# Reading an antibody interface with a desulfoferrodoxin domain

Target, a desulfoferrodoxin ferrous iron-binding domain-containing protein: MANEKDLLAGVNVPEDINNPTDTEKKHLPVIDAHDSASIGEPITVTVEVGKLLKHPNEPAHHIEWLDLYEDKLYLARADFTGGKVNPKVTFEICLKKGGTLRAFACCNLHGVWEGDRKINIV

Starting antibody Fv: VH: QVQLVQSGAEVKKPGASVKVSCKASGYDFTDGSIHWVRQAPGQGLEWMGYIEPKSGATKYNEKFRGKATMTSDTSASTAYMELSSLRSDDTAVYYCARTSLLVMNFAYWGQGTTVTVSS VL: DIVMTQSPSTLSASVGDRVTITCKASQDISDWLAWYQQKPGKAPKLLISDADNLLSGVPSRFSGSGSGTEFTLTISSLQPDDFATYFCQQDYIDPRTFGQGTKLEIK

Computed backbone of the complex, before any changes:
């Protein structure tokens, strides 16, 4: 008997980023930034959960927090009060090495989800 | 489904200009970027640059600085590339391609626009 | 600019053959490499992203490997539909650059 996917077993990512499921669309953090950046240049990065498909936002079911990383370097976290704050936040950051921005967001019922965004270095 | 539809083939004389259009559908045009790629007859692919429709920001490959001008019209979900001062070595197929907020690779391409420059 | 060098430039093979196309980058590009297939008169089609990530709908006989400066595209059992030109592409540093292409022809 095949086991159902356990969304609490670890960090969740889409099976196929080009064709995500509805569950994946609701939970995937989407990172909006310019395609290219210079190292040390201040850049604006917006991270949103529910951009592809709306996620519930009520005390019993909501996005609790999201983290932003530059590859493995921790940058920032936002915590959300369920039902009061949409899971969308804008950061101003300076890239140190460039590469992949990674965002992790936690749904209180469906675990932690990772969204990635590559940024081309100029 | 995502679709990019380009304007039709063009035949031009040296010194003229041409403006190629790329109409997008099936996604939010302000998400991601539209890139332009050229392919001369029997040759490989060459990245020309991109435009971000949301901000209007552009980035050009240095080889095409001054030759190509990229613009967009968000109300029409259409990107444009204008080539100026055409020469015979500008003869090529010009493709538009899309990157998204999720995927930076070119998973979606227009059908290509053939520009022929001959005297 | 990062120069992407493909080998061979032309490859003749028969249906059922295993073929390998190589792509070399002039500097380390991590795994930021894509493979495209192009048939005459058609736009390129993305096959593989991030060196080894096969896109949905692409036959499993296609595979990619490599990181850093050396990458390969392998077709495990060549089919008639696979005769085309193949391009690698880096998207690590602008300007984005493509390999010169490998034309895969029927023997």
């Amino acid at each position: 008997m095949a086991n159902e996917k356990d969304l609490l077993a670890g960090v969740n990512v889409p099976e196929d980023i080009n064709n995500p499921t509805d569950t994946e669309k609701k939970h995937l953090p989407v990172i909006d930034a310019h395609d290219s950046a210079s190292i040390g240049e201040p850049i604006t990065v917006t991270v949103e959960v529910g951009k592809l498909l709306k996620h519930p936002n009520e005390p019993a079911h909501h996005i609790e927090w999201l983290d932003l990383y530059e590859d493995k370097l921790y940058l920032a976290r936002a915590d959300f009060t369920g039902g009061k704050v949409n899971p969308k936040v804008t950061f101003e950051i300076c890239l140190k090495k460039g590469g992949t921005l990674r965002a992790f967001a936690c749904c209180n019922l469906h675990g932690v989800w990772e969204g990635d965004r590559k940024i081309n270095i100029v | 489904q995502v679709q990019l539809v380009q304007s039709g083939a063009e035949v031009k004389k040296p010194g003229a200009s041409v403006k190629v259009s790329c109409k997008a559908s099936g996604y939010d045009f302000t998400d991601g970027s539209i890139h332009w790629v050229r392919q001369a007859p029997g040759q490989g692919l060459e990245w020309m640059g991109y435009i971000e429709p949301k901000s209007g920001a552009t980035k050009y490959n240095e080889k095409f600085r001054g030759k190509a001008t990229m613009t967009s019209d968000t109300s029409a979900s259409t990107a444009y590339m204008e080539l100026s001062s055409l020469r015979s070595d500008d003869t090529a197929v010009y493709y538009c391609a899309r990157t998204s907020l999720l995927v930076m690779n070119f998973a979606y391409w227009g059908q290509g626009t053939t520009v022929t420059v001959s005297s | 600019d990062i120069v992407m060098t493909q080998s061979p430039s032309t490859l003749s093979a028969s249906v059922g053959d295993r073929v390998t196309i190589t792509c070399k980058a002039s500097q380390d590009i991590s795994d930021w490499l894509a493979w495209y297939q192009q048939k005459p008169g058609k736009a390129p089609k993305l096959l593989i992203s991030d060196a080894d990530n096969l896109l949905s709908g692409v036959p499993s006989r296609f595979s990619g490997s490599g990181s850093g400066t050396e990458f390969t595209l392998t077709i495990s059992s060549l089919q008639p539909d696979d005769f085309a030109t193949y391009f690698c592409q880096q998207d690590y540093i602008d300007p984005r650059t493509f390999g010169q292409g490998t034309k895969l022809e029927i023997k």

The target site combines a hydrophobic patch (Ile17, Leu28, Val30), an acidic and polar stretch (Asp32, His34, Asp35, Ser36), and a basic and polar stretch from Arg117 to Asn120. Most of it lies in loops.

Antibody residues are marked HC (heavy chain) or LC (light chain), unmarked residues belong to the target, and numbering is sequential along each chain. Each mutant is built on and compared with the best design so far, called the reference. All structures and binding outcomes here come from computation, and none is measured.

## The heavy-chain loops

Q: HC Asp31 forms a salt bridge with target Lys51, and HC Leu101 rests against Val30, Asp32 and Lys51. How does HC D31Q/L101Y fare?

A: It is strongly disfavored by the calculation. No reliable pose emerges, so lost charge pairing and crowding by the ring are only possible explanations.

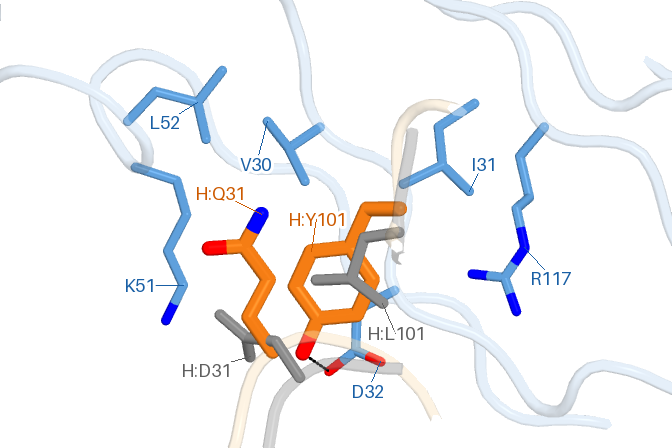
HC D31Q/L101Y near target Val30, Asp32 and Lys51, with old side chains gray, new ones orange and target residues blue. Dashes in these pictures mark polar contacts in a single prediction; the description keeps to bonds found in a majority of the models.

Q: HC Lys54 pairs with Asp32, while HC Met104 lies against Lys118 and Asn120. What does HC K54H/M104W do?

A: It is predicted to impair binding. The new contacts are uncertain, and either weaker charge pairing or the bulk of tryptophan could be responsible.

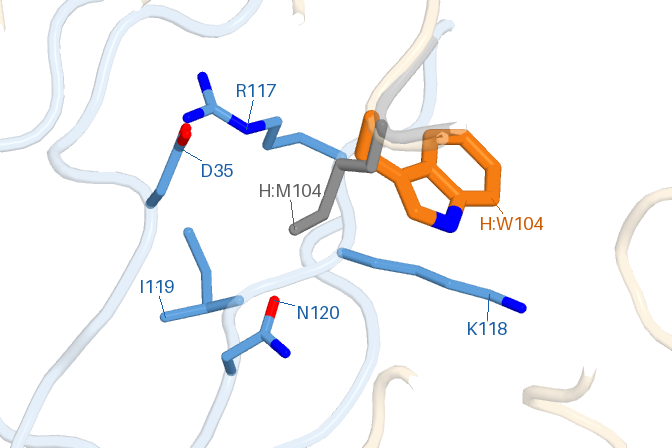
HC M104W beside target Arg117, Lys118 and Asn120.

Q: HC Tyr50, in CDR-H2, leans on Asp35. What follows from HC Y50Q?

A: This mutant is a poorer predicted binder. It cannot be placed with confidence, but flexible glutamine plausibly offers less packing surface than the ring.

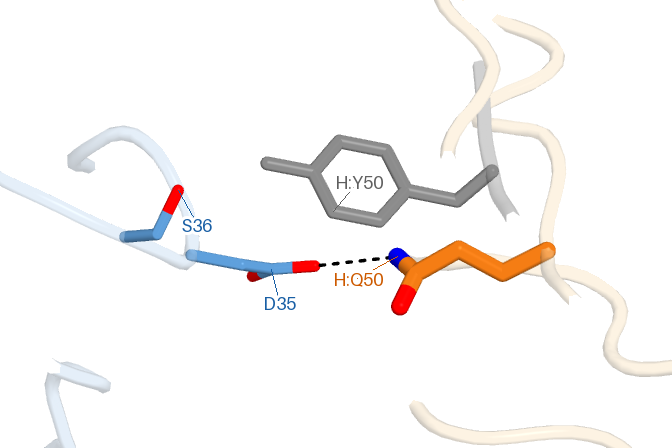
HC Y50Q beside target Asp35 and Ser36.

Q: HC L101F puts a ring where leucine meets Val30, Asp32 and Lys51. How does it compare?

A: The calculation disfavors it and yields no dependable pose. Since phenylalanine is also hydrophobic, size or shape is the likelier problem.

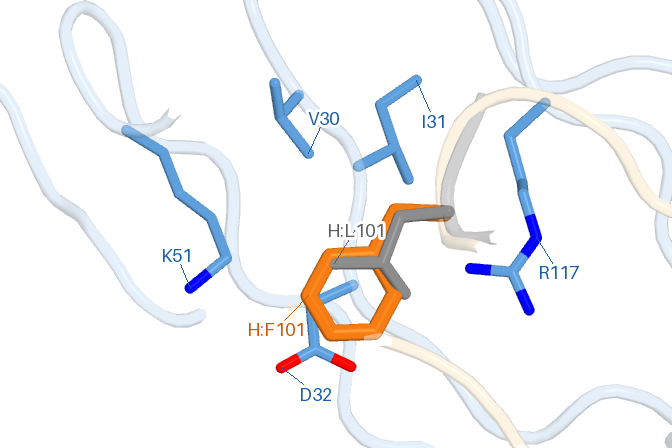
HC L101F near target Val30, Asp32 and Lys51.

Q: In CDR-H3, HC Thr99 hydrogen-bonds to Asp35, and HC Met104 contacts Lys118 and Asn120. What about HC T99R/M104S?

A: It is a far better predicted binder and becomes the reference. HC Arg99 lies against Arg117 despite their like charges, and HC Ser104 only grazes Lys118. HC His35 gains contact with Asp35 and HC Tyr50 with Ser36, while HC Ser33 and HC Glu52 lose hydrogen bonds to Asp35. Arginines can stack, and a small serine may let the loop resettle, but neither mutation can be credited alone.

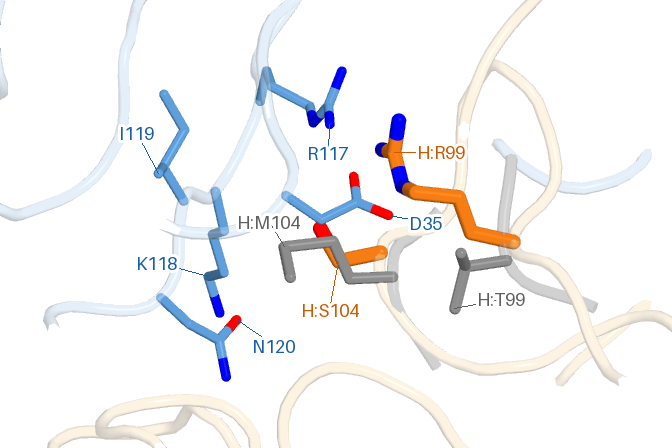
HC T99R/M104S near target Asp35, Arg117 and Lys118.

Q: HC Leu101 now touches Lys51 and Leu52, and LC Asp50 forms a salt bridge with Lys118. How does HC L101I with LC D50G fare?

A: The pair is predicted to impair binding. HC Ile101 meets Val30 and Leu52, LC Gly50 hardly reaches Lys118, and LC Asp91 loses its hydrogen bond to Asn120. The missing salt bridge is a plausible cause, though isoleucine may contribute.

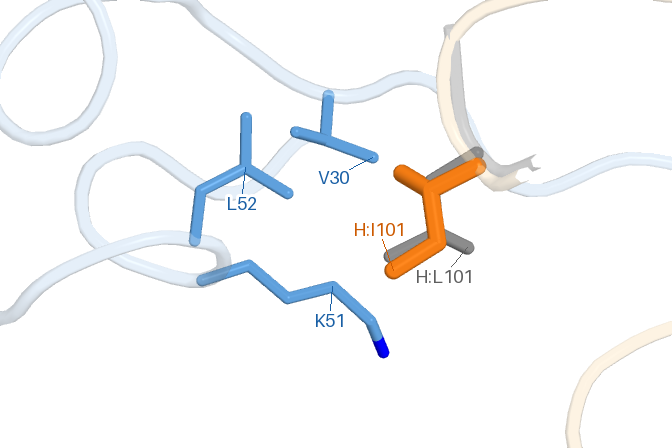
HC L101I among target Val30, Lys51 and Leu52.

## Around target His34, Asp35 and Ser36

Q: HC Ser55, in CDR-H2, has no lasting contact with the target. What does HC S55D do?

A: It is favored by the calculation and is carried forward. HC Asp55 takes over from HC Glu52 in hydrogen-bonding to His34, while HC Ser33 and HC Glu52 regain their bonds to Asp35. The carboxylate probably reaches a partner that serine could not hold.

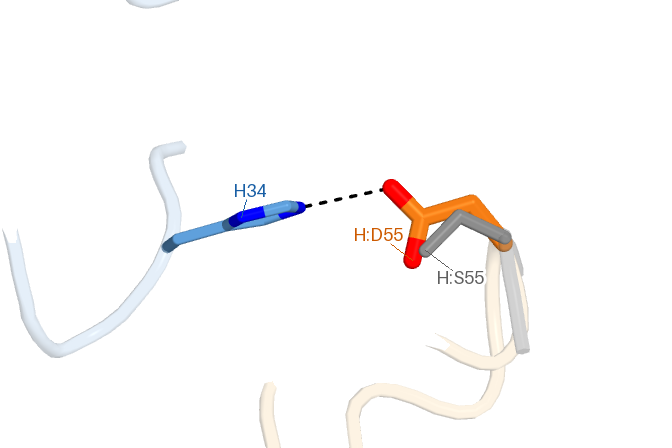
HC S55D beside target His34.

Q: HC His35, in CDR-H1, touches and hydrogen-bonds to target Asp35. How does HC H35K compare?

A: It is a poorer predicted binder. The lysine forms a salt bridge with Asp35, but LC Tyr92 and LC Asp94 lose their backbone bonds to Ile121. Accommodating the longer side chain may shift the antibody, costing more than the new bridge provides.

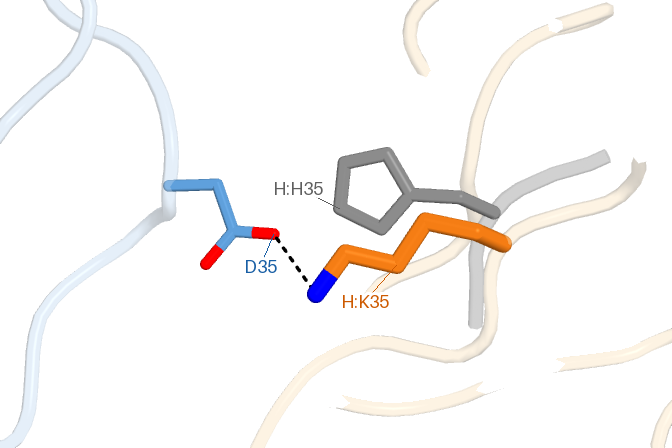
HC H35K beside target Asp35.

Q: HC Tyr50 now covers Asp35 and Ser36 and hydrogen-bonds to the Ser36 backbone. What follows from HC Y50R?

A: The calculation strongly disfavors it. Arginine still touches Asp35 and bonds to Ser36, but HC His35 and LC Arg96 each lose a contact with Asp35. It appears to unsettle the surrounding polar network.

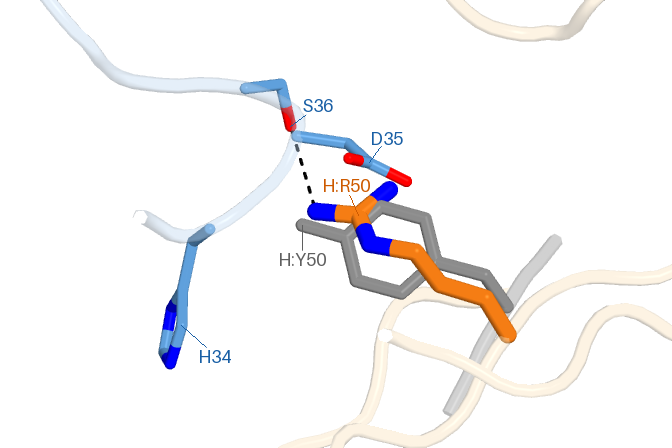
HC Y50R near target His34, Asp35 and Ser36.

Q: HC Y50I replaces the same ring over Asp35 and Ser36 with a branched hydrocarbon. What happens?

A: It is predicted to impair binding. Isoleucine keeps contact with Asp35 but loses Ser36, suggesting that tyrosine's reach and hydroxyl are useful.

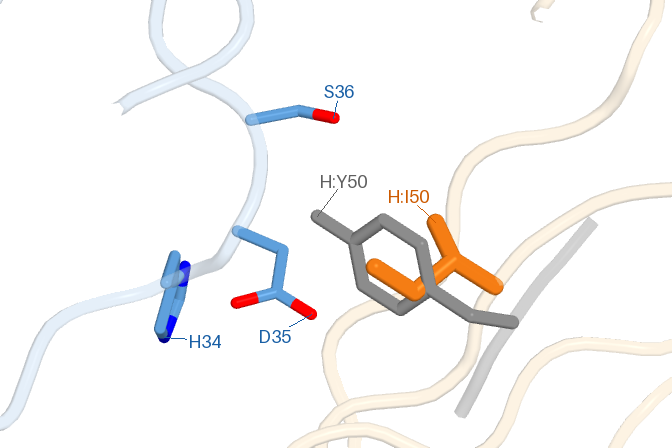
HC Y50I near target His34, Asp35 and Ser36.

Q: HC Arg99 sits against like-charged Arg117, and LC Leu55 touches Asn18. How does HC R99E with LC L55S fare?

A: This mutant is a far poorer predicted binder. HC Glu99 lies close to negatively charged Asp35, LC Ser55 only brushes Asn18, and HC Asp55 loses its bond to His34. Repulsion between acids and lost packing may both contribute.

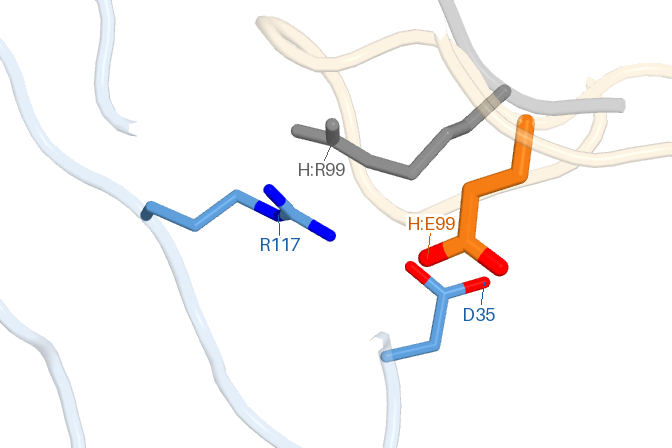
HC R99E near target Asp35 and Arg117.

## The light-chain loops and CDR-H3

Q: LC Ser56, in CDR-L2, rests on Asn18. What does LC S56W do?

A: Predicted binding is about the same, and the reference stays. Tryptophan touches Asn19 instead, apparently trading one contact for a comparable one.

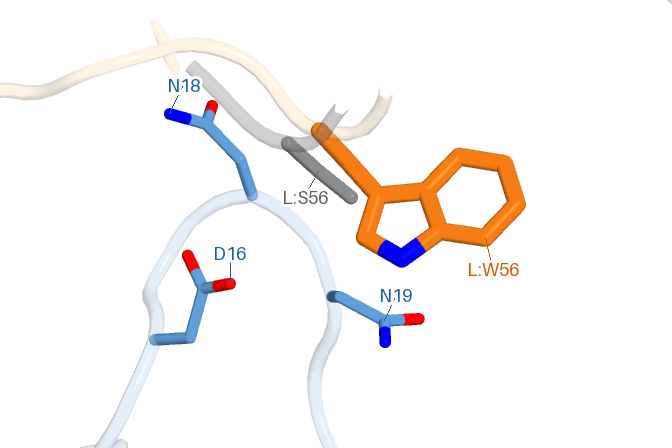
LC S56W near target Asp16, Asn18 and Asn19.

Q: LC Tyr92, in CDR-L3, shares a backbone-to-backbone hydrogen bond with Ile121. What about LC Y92R?

A: It is predicted to improve binding and joins the reference. The backbone bond persists unchanged, so that contact does not explain the gain.

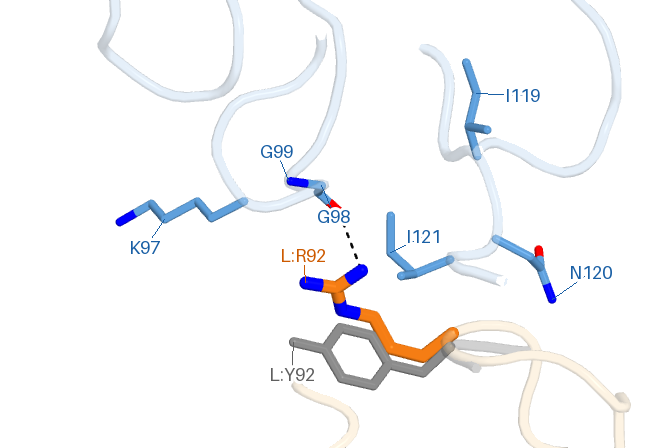
LC Y92R near target Gly98, Asn120 and Ile121.

Q: LC S56T adds a methyl group to the serine touching Asn18. How does it compare?

A: The calculation shows no clear preference, so serine stays. Threonine bonds to the Asn18 backbone and touches Asn19. As with tryptophan, the position seems tolerant.

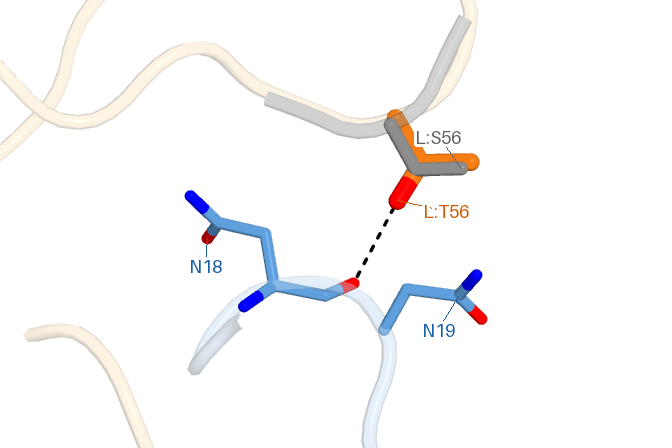
LC S56T beside target Asn18 and Asn19.

Q: In CDR-H3, HC Val103 contacts Ile17, while HC Ala107 has no regular target partner. What follows from HC V103L/A107L?

A: The mutant is a better predicted binder and becomes the reference. HC Leu103 still meets Ile17, and HC Leu107 gains no stable contact. Fuller hydrophobic packing or support for the loop could explain this, but the two effects are not separated.

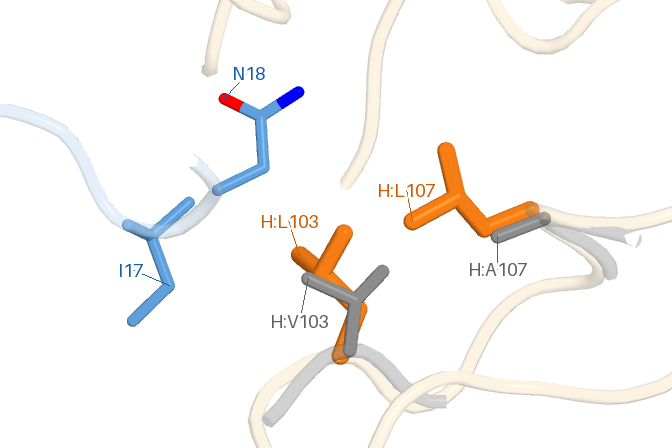
HC V103L/A107L with target Ile17 and Asn18.

## CDR-H2 and CDR-L1

Q: HC Asp55 bonds to His34, and LC Trp32 lies over Gly99 and Lys118. How does HC D55G with LC W32L fare?

A: It is disfavored by the calculation. HC Gly55 lets go of His34, and LC Leu32 keeps only Lys118. Salt bridges from HC Lys54 to Asp32 and from LC Asp31 to Lys118 also disappear. Both smaller side chains may share the cost.

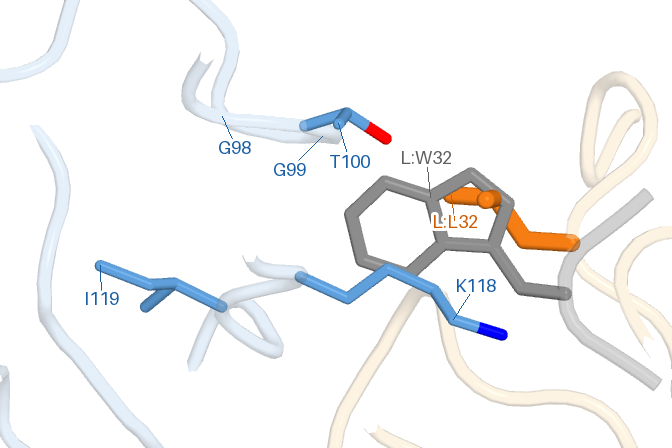
LC W32L near target Gly99, Lys118 and Ile119.

Q: HC Y50K puts lysine where tyrosine covers Asp35 and bonds to the Ser36 backbone. What happens?

A: It is predicted to impair binding severely. Lysine forms a salt bridge with Asp35 and bonds to Ser36, but HC Ser33 and HC His35 lose their hydrogen bonds to Asp35. Like arginine here, it probably disrupts the partners this aspartate already has.

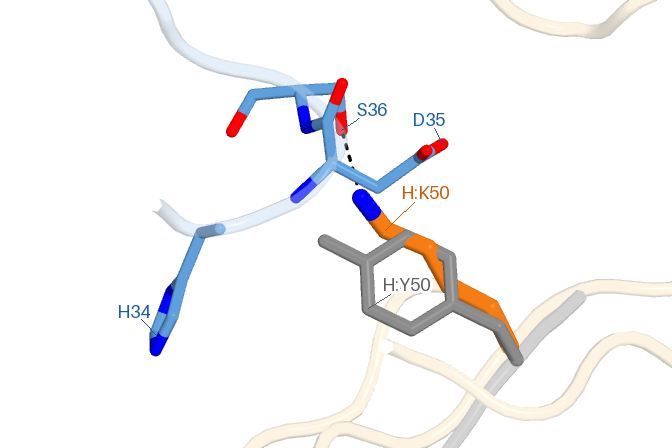
HC Y50K near target His34, Asp35 and Ser36.

## The whole interface

The best design carries HC S55D/T99R/V103L/M104S/A107L and LC Y92R. It is a far better predicted binder than the start, with a confidently modelled interface.

Its sequence: VH: QVQLVQSGAEVKKPGASVKVSCKASGYDFTDGSIHWVRQAPGQGLEWMGYIEPKDGATKYNEKFRGKATMTSDTSASTAYMELSSLRSDDTAVYYCARRSLLLSNFLYWGQGTTVTVSS VL: DIVMTQSPSTLSASVGDRVTITCKASQDISDWLAWYQQKPGKAPKLLISDADNLLSGVPSRFSGSGSGTEFTLTISSLQPDDFATYFCQQDRIDPRTFGQGTKLEIK

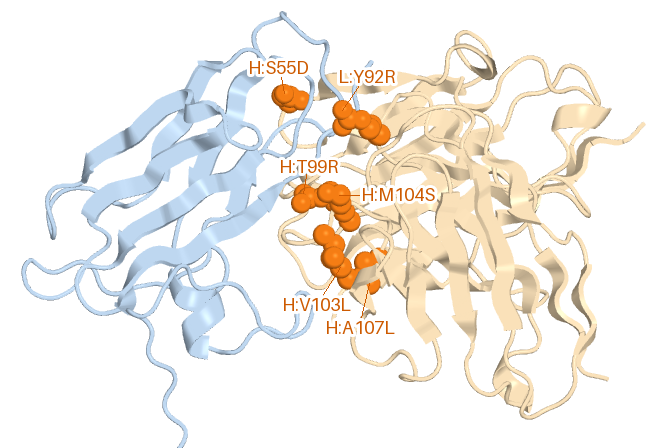
The final complex, with the target pale blue, the antibody pale orange and side chains that differ from the start as orange spheres.

Around target Asp35 and Ser36, the predictions favor a hydrogen-bond network from HC Ser33, HC His35 and HC Tyr50, flanked by HC Asp55 on His34. They favor HC Arg99 against Arg117 in combination with small HC Ser104. Leucines at HC 101 to 103 cover Ile17, Leu28, Val30 and Leu52.

The favored design also pairs charges: HC Asp31 with Lys51, HC Lys54 with Asp32, and LC Asp31 and LC Asp50 with Lys118, where LC Trp32 adds a broad ring. LC Asp91, LC Asp94 and LC Arg96 bond to Asn120, and LC Arg92 bonds to the backbones of Gly98 and Ile121. LC 56 tolerates both substitutions tried.

The predictions argue against aromatic rings at HC 101, replacing HC Tyr50, and, less certainly, an acid at HC 99. They also disfavor lysine at HC 35 and especially lysine or arginine at HC 50, where a charge opposite to Asp35 comes at the expense of existing contacts.